Side-chain swaps in a minibinder against a calcineurin-like phosphoesterase domain

A loop tryptophan, with its broad aromatic ring, was the landmark of the site studied on the calcineurin-like phosphoesterase domain-containing protein from Planctomycetota. Nearby lay a pocket of histidines and aspartates, a short strand and a partly hydrophobic helical surface. All structures and binding effects described here were computed, not measured.

The target sequence was: MPHPPTKLTEQHRHTSDPATSARLAWSSDIHLNHANLSAWDRWIEMHGEPELSGLMITGDLSEAEDVYFQLSRIAETFSLPIYFILGNHDFYGSSVAATRRIVTSMTRNQPNLIYLTDSAPVELSPNSFLTGDDGWGDATVGDYDNSPVRLNDFALIEDFYKVDPTHWRGKLEQLGKDSALRLKSKLDSLPQTARTVHVATHVPPFREACWYNGQTTDDAWAPFFVCGHIGNVLRNYANEHPEIVVRVYCGHTHSCGVASISDNLTVYTASATYAEPKLERVISI

The starting 84-residue minibinder was: GKKVVVETLRGSVDKELQKEIAEFVKNSKSNNPFEIRKEVAEFIKKKDPSLKIKGAYALADDDGDLKNILLEFQGALVFVKIEF

A model of the two together, with the target as the first chain:
Amino acid sequence: MPHPPTKLTEQHRHTSDPATSARLAWSSDIHLNHANLSAWDRWIEMHGEPELSGLMITGDLSEAEDVYFQLSRIAETFSLPIYFILGNHDFYGSSVAATRRIVTSMTRNQPNLIYLTDSAPVELSPNSFLTGDDGWGDATVGDYDNSPVRLNDFALIEDFYKVDPTHWRGKLEQLGKDSALRLKSKLDSLPQTARTVHVATHVPPFREACWYNGQTTDDAWAPFFVCGHIGNVLRNYANEHPEIVVRVYCGHTHSCGVASISDNLTVYTASATYAEPKLERVISI
Amino acid sequence: GKKVVVETLRGSVDKELQKEIAEFVKNSKSNNPFEIRKEVAEFIKKKDPSLKIKGAYALADDDGDLKNILLEFQGALVFVKIEF
Repeated sequence: MPHPPTKLTEQHRHTSDPATSARLAWSSDIHLNHANLSAWDRWIEMHGEPELSGLMITGDLSEAEDVYFQLSRIAETFSLPIYFILGNHDFYGSSVAATRRIVTSMTRNQPNLIYLTDSAPVELSPNSFLTGDDGWGDATVGDYDNSPVRLNDFALIEDFYKVDPTHWRGKLEQLGKDSALRLKSKLDSLPQTARTVHVATHVPPFREACWYNGQTTDDAWAPFFVCGHIGNVLRNYANEHPEIVVRVYCGHTHSCGVASISDNLTVYTASATYAEPKLERVISI
Repeated sequence: GKKVVVETLRGSVDKELQKEIAEFVKNSKSNNPFEIRKEVAEFIKKKDPSLKIKGAYALADDDGDLKNILLEFQGALVFVKIEF
């Protein structure tokens, strides 16, 4: 299991029994293109805890023209592994394919950046794995056809504004389906010794995890804030493996909550505030 | 006041109409994009009844805050960016 580089010695790690678990600092929807230097400095200072094994960022780091710079800045600032996926905002100003290509290319030159969407699962502690995929609000939950609302995505992502709106629903569904197929392949690749699986994704995979101010989303918003295809993969996996604990970490709604989907499947949704990146919590993996 | 920028994302829309849309939105007394999108759609229908407007959408960010408008014409999309 990889240990991130730290400023602390190996002896300090050994004097604490948490050497059997990895500790990841989880952030989501940090929108660094909205953050000034003071906000950046405050976010960095939140990672002053000793014995972090890495960072986990569940999407919406910036926008397409800036996300390369921000990932480089994070990679240079931290001497730790940075596990991440991309959110819908990270594609603003470009296409999905072009942005993923750029991000994948940069990870070859920045060994502490791990793009989970394009990576095999990682064993971070004995029998405890981390994997993920971007996800997308895929129009499979709620009432897309009667919704009066759309996201800025439809004006700011080339995949949507370059086609007739009659094709938008099909593109949403395909993005969610492709993400779910990649995630299923990774989950199916886990060894039989797996006991805990941590899954990073940007969009809540269940309506129950799609929080708005202490309540779950309605039929007008759910098409854009739930990835039902990933939800189906996660539910099926958890049902087929009742001995495995599945923990899912997502964002997108900017409103936090916890949803117990089944006995072995729990979804954690992070909160966020534009211009105020924060550490959501430290996760033991 | 509102600061309004209008941009054609796909297709072609008359430049003078785009200026009129921007001025209309700037002068609307509403600060609610749900209301403004309806007002703009009515304005366009009255201005040019032959112009088929297929949809007018309020655009939300991830907080659910509505700020911008997207206008759908036959074969074209127009983005109305609003700073309140």

The binder's second strand paired with the target's backbone at Arg150 and Asn152, and the following loop ran past the target's tryptophan, Trp221, to the pocket. Each mutant carried a single swap in the binder and was compared with the running best, initially the starting design.

Once Gly64Met was made in that loop, the binder was predicted to grip the target about as tightly as before. Glycine had only grazed the target's Trp221, whereas methionine lay against Tyr212, Trp221 and Phe225. A flexible, nonpolar chain suits such rings, but the binder's Asp63 lost its hydrogen bond to the target's His254, which may have offset any gain. Glycine stayed.

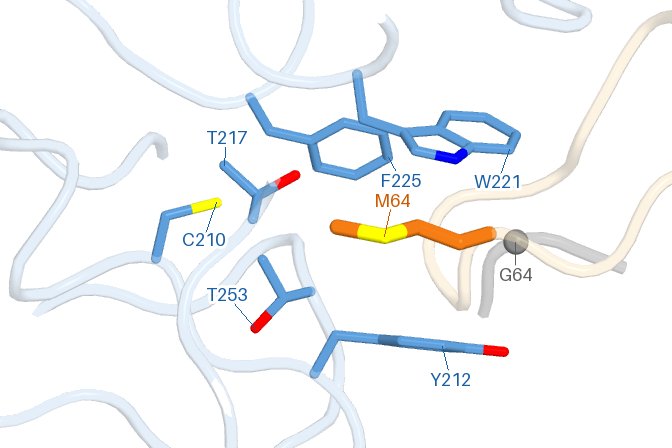
Gly64Met near the target's Tyr212, Trp221 and Phe225, with the old side chain gray, the new one orange and target residues blue. Here and below, any dashes link polar atoms that lie close in one sampled model; the description keeps to bonds found in a majority of the models.

Arg10Val, in the first strand, appeared unfavorable to predicted binding. Arginine had reached along the target's Lys162 and Val163, while valine met only Tyr161. The short, branched side chain probably could not span the distance to that exposed stretch, and the swap was dropped.

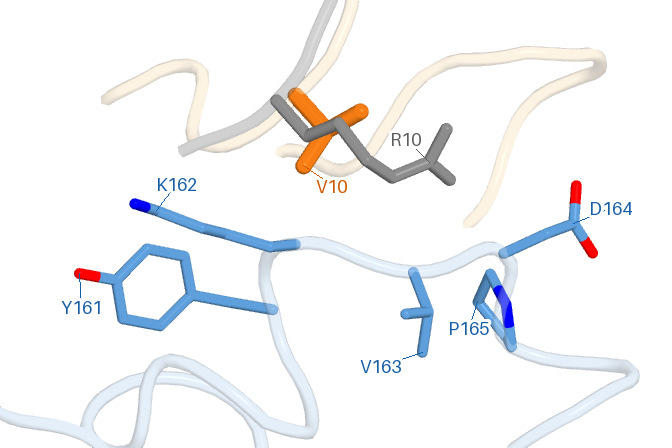
Arg10Val beside the target's Tyr161, Lys162, Val163 and Asp164.

Leu70Met, in the third strand, was computed to reduce affinity. Leucine had rested on the target's Phe154 and Trp168, and methionine touched both as well as Ala155. The contacts alone did not explain the decline, although a more flexible chain may cost more to hold in place. Leucine was retained.

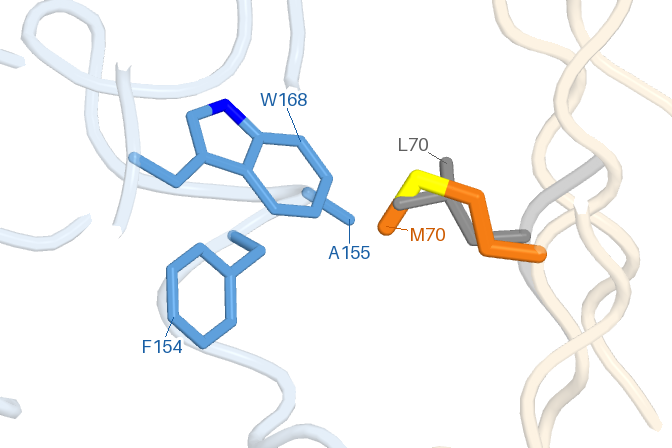
Leu70Met with the target's Phe154, Ala155 and Trp168.

The loop mutant Asp62Asn was modelled to be about as good a binder as the running best. Aspartate had hydrogen bonded to the target's Asn88, His89 and His252, but sat near the like charges of its Asp29, Asp60 and Asp153. Neutral asparagine escaped that repulsion and gave up the bond to His89, bonding instead to the target's Asp60 and the backbone of His252 while keeping the others. These effects may have balanced, and the swap was not adopted.

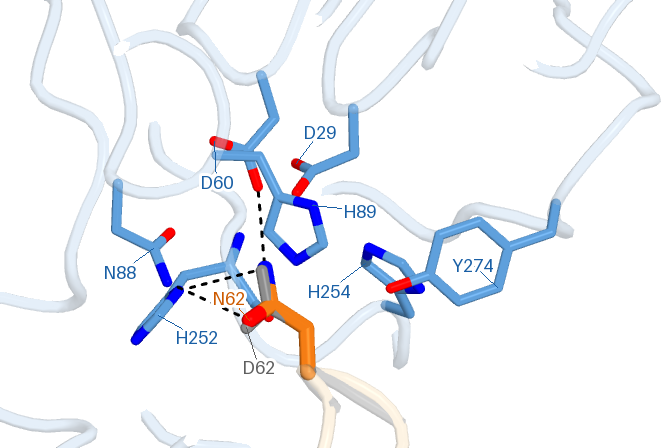
Asp62Asn among the target's Asp29, Asp60, Asn88, His89, His252 and His254.

With Gly64Arg in place, the binder was expected to hold the target more tightly than the running best did. Where glycine had offered almost nothing, arginine lay against the target's Tyr212 and Trp221 and hydrogen bonded to Thr217. The binder's Asp61 gained a bond to the target's Asn152, while Asp62 and Asp63 lost theirs to His89 and His254, respectively. Since methionine had reached the same rings without benefit, the advantage plausibly came from arginine's charged, hydrogen-bonding tip, which also suits aromatic faces. This mutant became the running best.

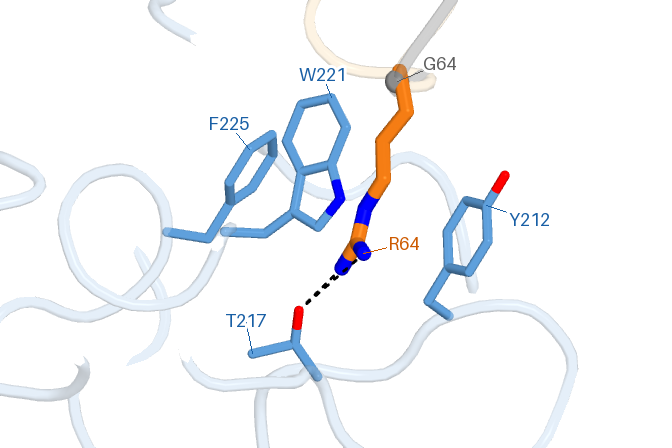
Gly64Arg with the target's Tyr212, Thr217, Trp221 and Phe225.

Leu70Met, placed this time in the design carrying Arg64, seemed detrimental to predicted binding. Methionine left leucine's partners on the target, Phe154 and Trp168, and touched only Ala155. Taken together, the two tests suggested that compact leucine sat more securely on this aromatic patch, and it was kept.

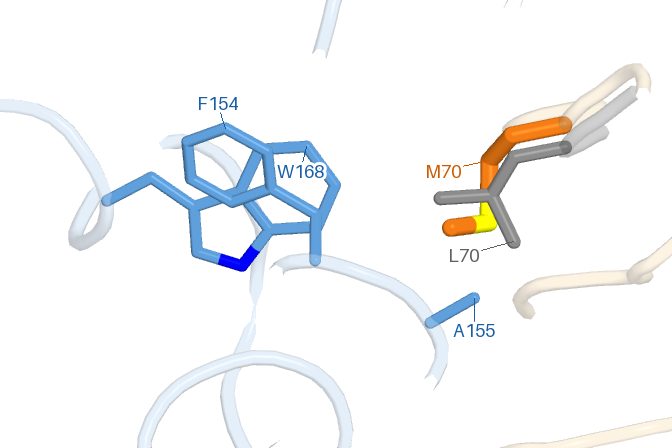
Leu70Met, in the Arg64 background, near the target's Phe154, Ala155 and Trp168.

Phe34Leu, in the second helix, was predicted to enhance affinity. Both side chains touched the target's Pro148, so the differences lay around them. The binder's Arg37 and Tyr57 now met that proline too, and Ala58 formed a backbone hydrogen bond with it, although Leu59 lost touch with the target's Asn152 and Phe79 with its Leu156. The smaller side chain probably let the target's loop settle closer and extend the strand pairing. Leu34 joined Arg64 in the running best.

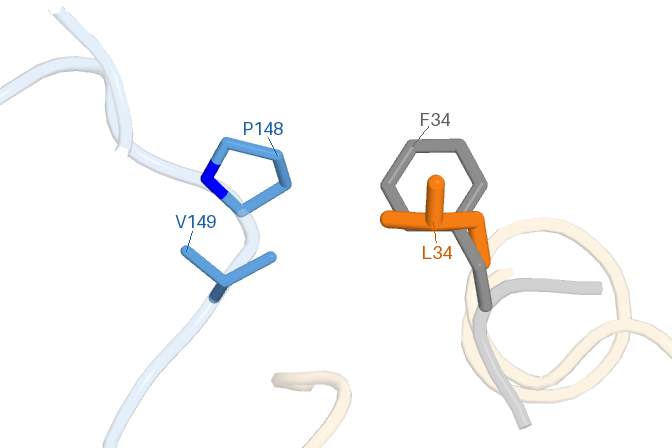
Phe34Leu beside the target's Pro148 and Val149.

The Lys54Glu mutant, altered in the second strand, was computed to bind about as well as the running best. Lysine had only brushed the target's Thr166, and glutamate found no lasting partner. Charge apparently mattered little at this fringe of the interface, and lysine remained.

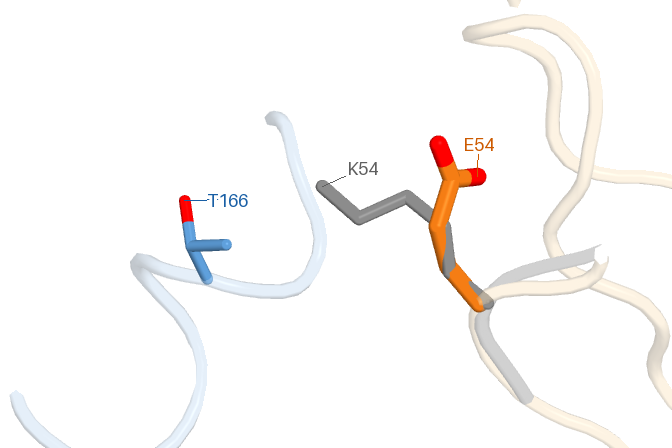
Lys54Glu near the target's Thr166.

Once Leu77Met was introduced into the fourth strand, the modelled grip was looser than that of the running best. Methionine kept leucine's contacts with the target's Tyr161 and Trp168 and added Pro165. However, the binder's Arg10 drew away from the target's Asp164, and Arg37 and Tyr57 from Pro148. The longer chain may have shifted how the binder sat, and it was not carried forward.

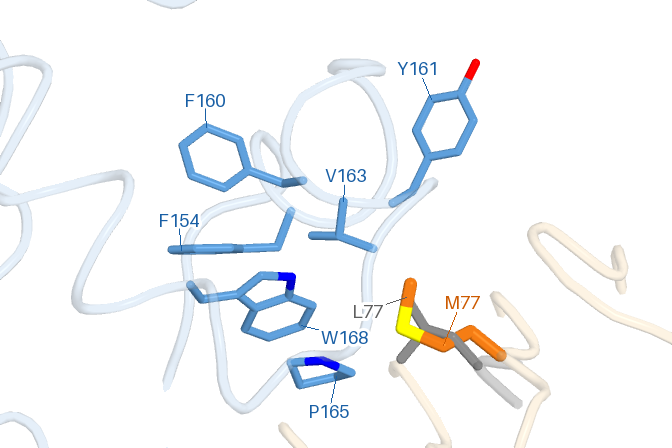
Leu77Met among the target's Tyr161, Pro165 and Trp168.

Leu77Tyr appeared strongly unfavorable to predicted binding. Tyrosine also touched the target's Tyr161, Pro165 and Trp168, and it hydrogen bonded to the backbone of Phe160 and Tyr161. Meanwhile the binder's Arg10 lost its salt bridge with the target's Asp164 and traded a bond to the backbone of Val163 for one to that of Lys162. Both longer replacements thus disturbed Arg10, suggesting that this space fitted leucine with little to spare. The swap was discarded.

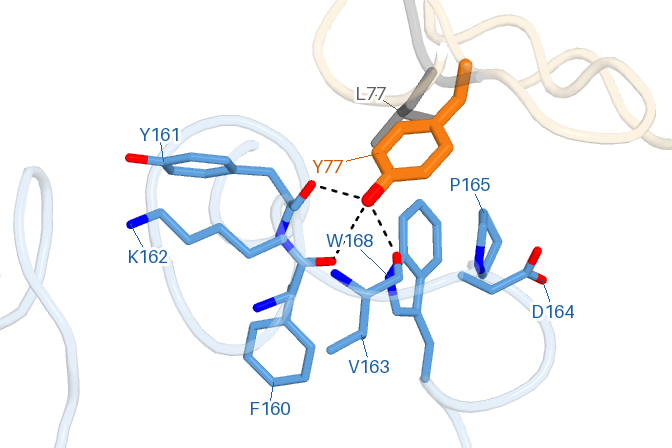
Leu77Tyr with the target's Phe160, Tyr161, Asp164, Pro165 and Trp168.

Glu72Lys, in the third strand, was an affinity-reducing change in the predictions. Glutamate had touched the target's Pro165 while lying near the like charge of Asp164. Lysine kept the proline contact and removed that repulsion, but formed no salt bridge, and the binder's Leu70 slipped off the target's Phe154. That loss may have outweighed any electrostatic relief, so glutamate stayed.

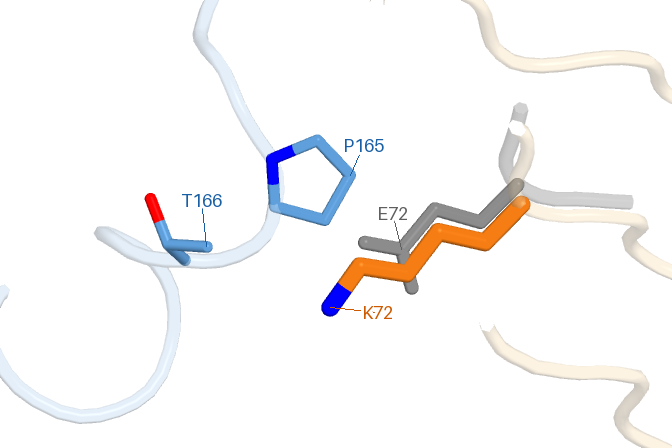
Glu72Lys beside the target's Pro165 and Thr166.

The Ala58Asp mutant, changed within the pairing strand, was expected to be a worse binder than the running best. Alanine had made backbone hydrogen bonds with the target's Pro148 and Arg150, and aspartate preserved only the link to Arg150. The binder's Leu34, Arg37 and Tyr57 all lost Pro148, though Tyr57 and Leu59 found other contacts. A larger, charged group probably held the target's loop away, and alanine was retained.

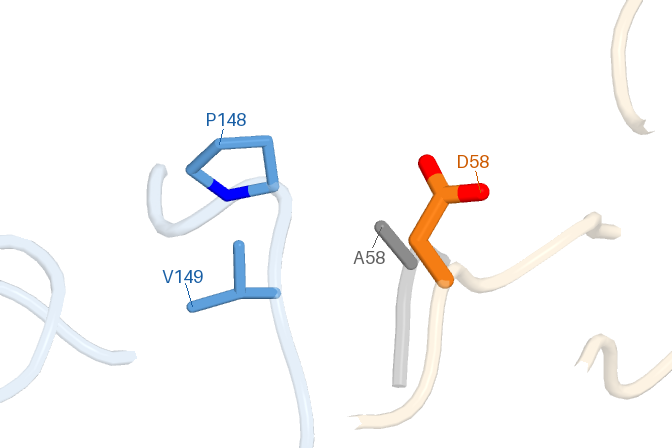
Ala58Asp next to the target's Pro148 and Val149.

With Ala58Ile, the binder was predicted to hold the target far more loosely than the running best did. Isoleucine likewise kept the backbone bond to the target's Arg150 while the contacts around Pro148 disappeared. Because a nonpolar and a charged residue caused the same rearrangement, size was the likelier problem, though the contacts did not show why isoleucine cost more. This swap was also set aside.

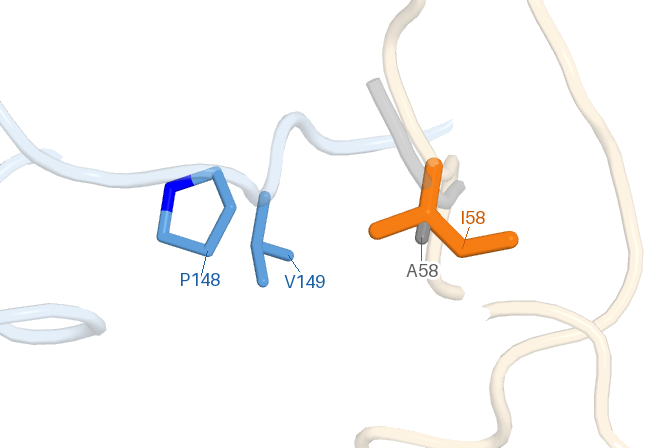
Ala58Ile next to the target's Pro148 and Val149.

Arg37Met, in the second helix, seemed inconsequential for predicted binding. Arginine had leaned on the target's Pro148, which methionine only skimmed, and the binder's Tyr57 exchanged that proline for the target's Trp168. These side-chain contacts were apparently dispensable while the backbone pairing held. The running best was unchanged.

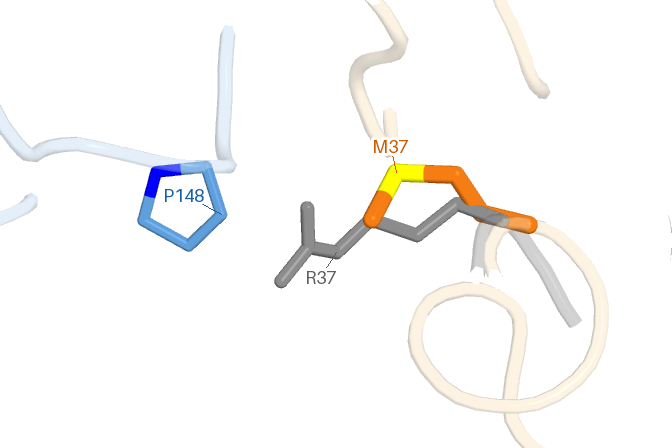
Arg37Met beside the target's Pro148.

The best design overall combined Gly64Arg and Phe34Leu. It was predicted to bind far better than the starting design, with a confidently modelled interface.

Its sequence was: GKKVVVETLRGSVDKELQKEIAEFVKNSKSNNPLEIRKEVAEFIKKKDPSLKIKGAYALADDDRDLKNILLEFQGALVFVKIEF

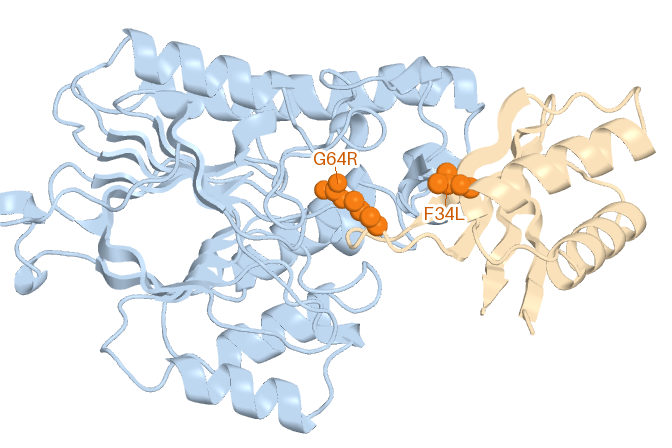
The final complex, with the target pale blue, the binder pale orange and the side chains that differ from the start as orange spheres.

For this target, the predictions favored a binder whose Ala58 and Ala60 paired with the target's backbone at Pro148, Arg150 and Asn152, with a small side chain at binder position 58 and leucine rather than phenylalanine at 34. They favored arginine at 64, against the target's Tyr212, Thr217, Trp221 and Phe225, and arginine at 10, reaching its Lys162 to Asp164. Leucines at 70 and 77 best suited the target's Phe154, Tyr161 and Trp168. Binder position 62 accepted either aspartate or asparagine in the polar pocket, and 37 and 54 tolerated the swaps tried. The changes to avoid were added bulk at 58 or 77, methionine at 70, valine at 10 and lysine at 72.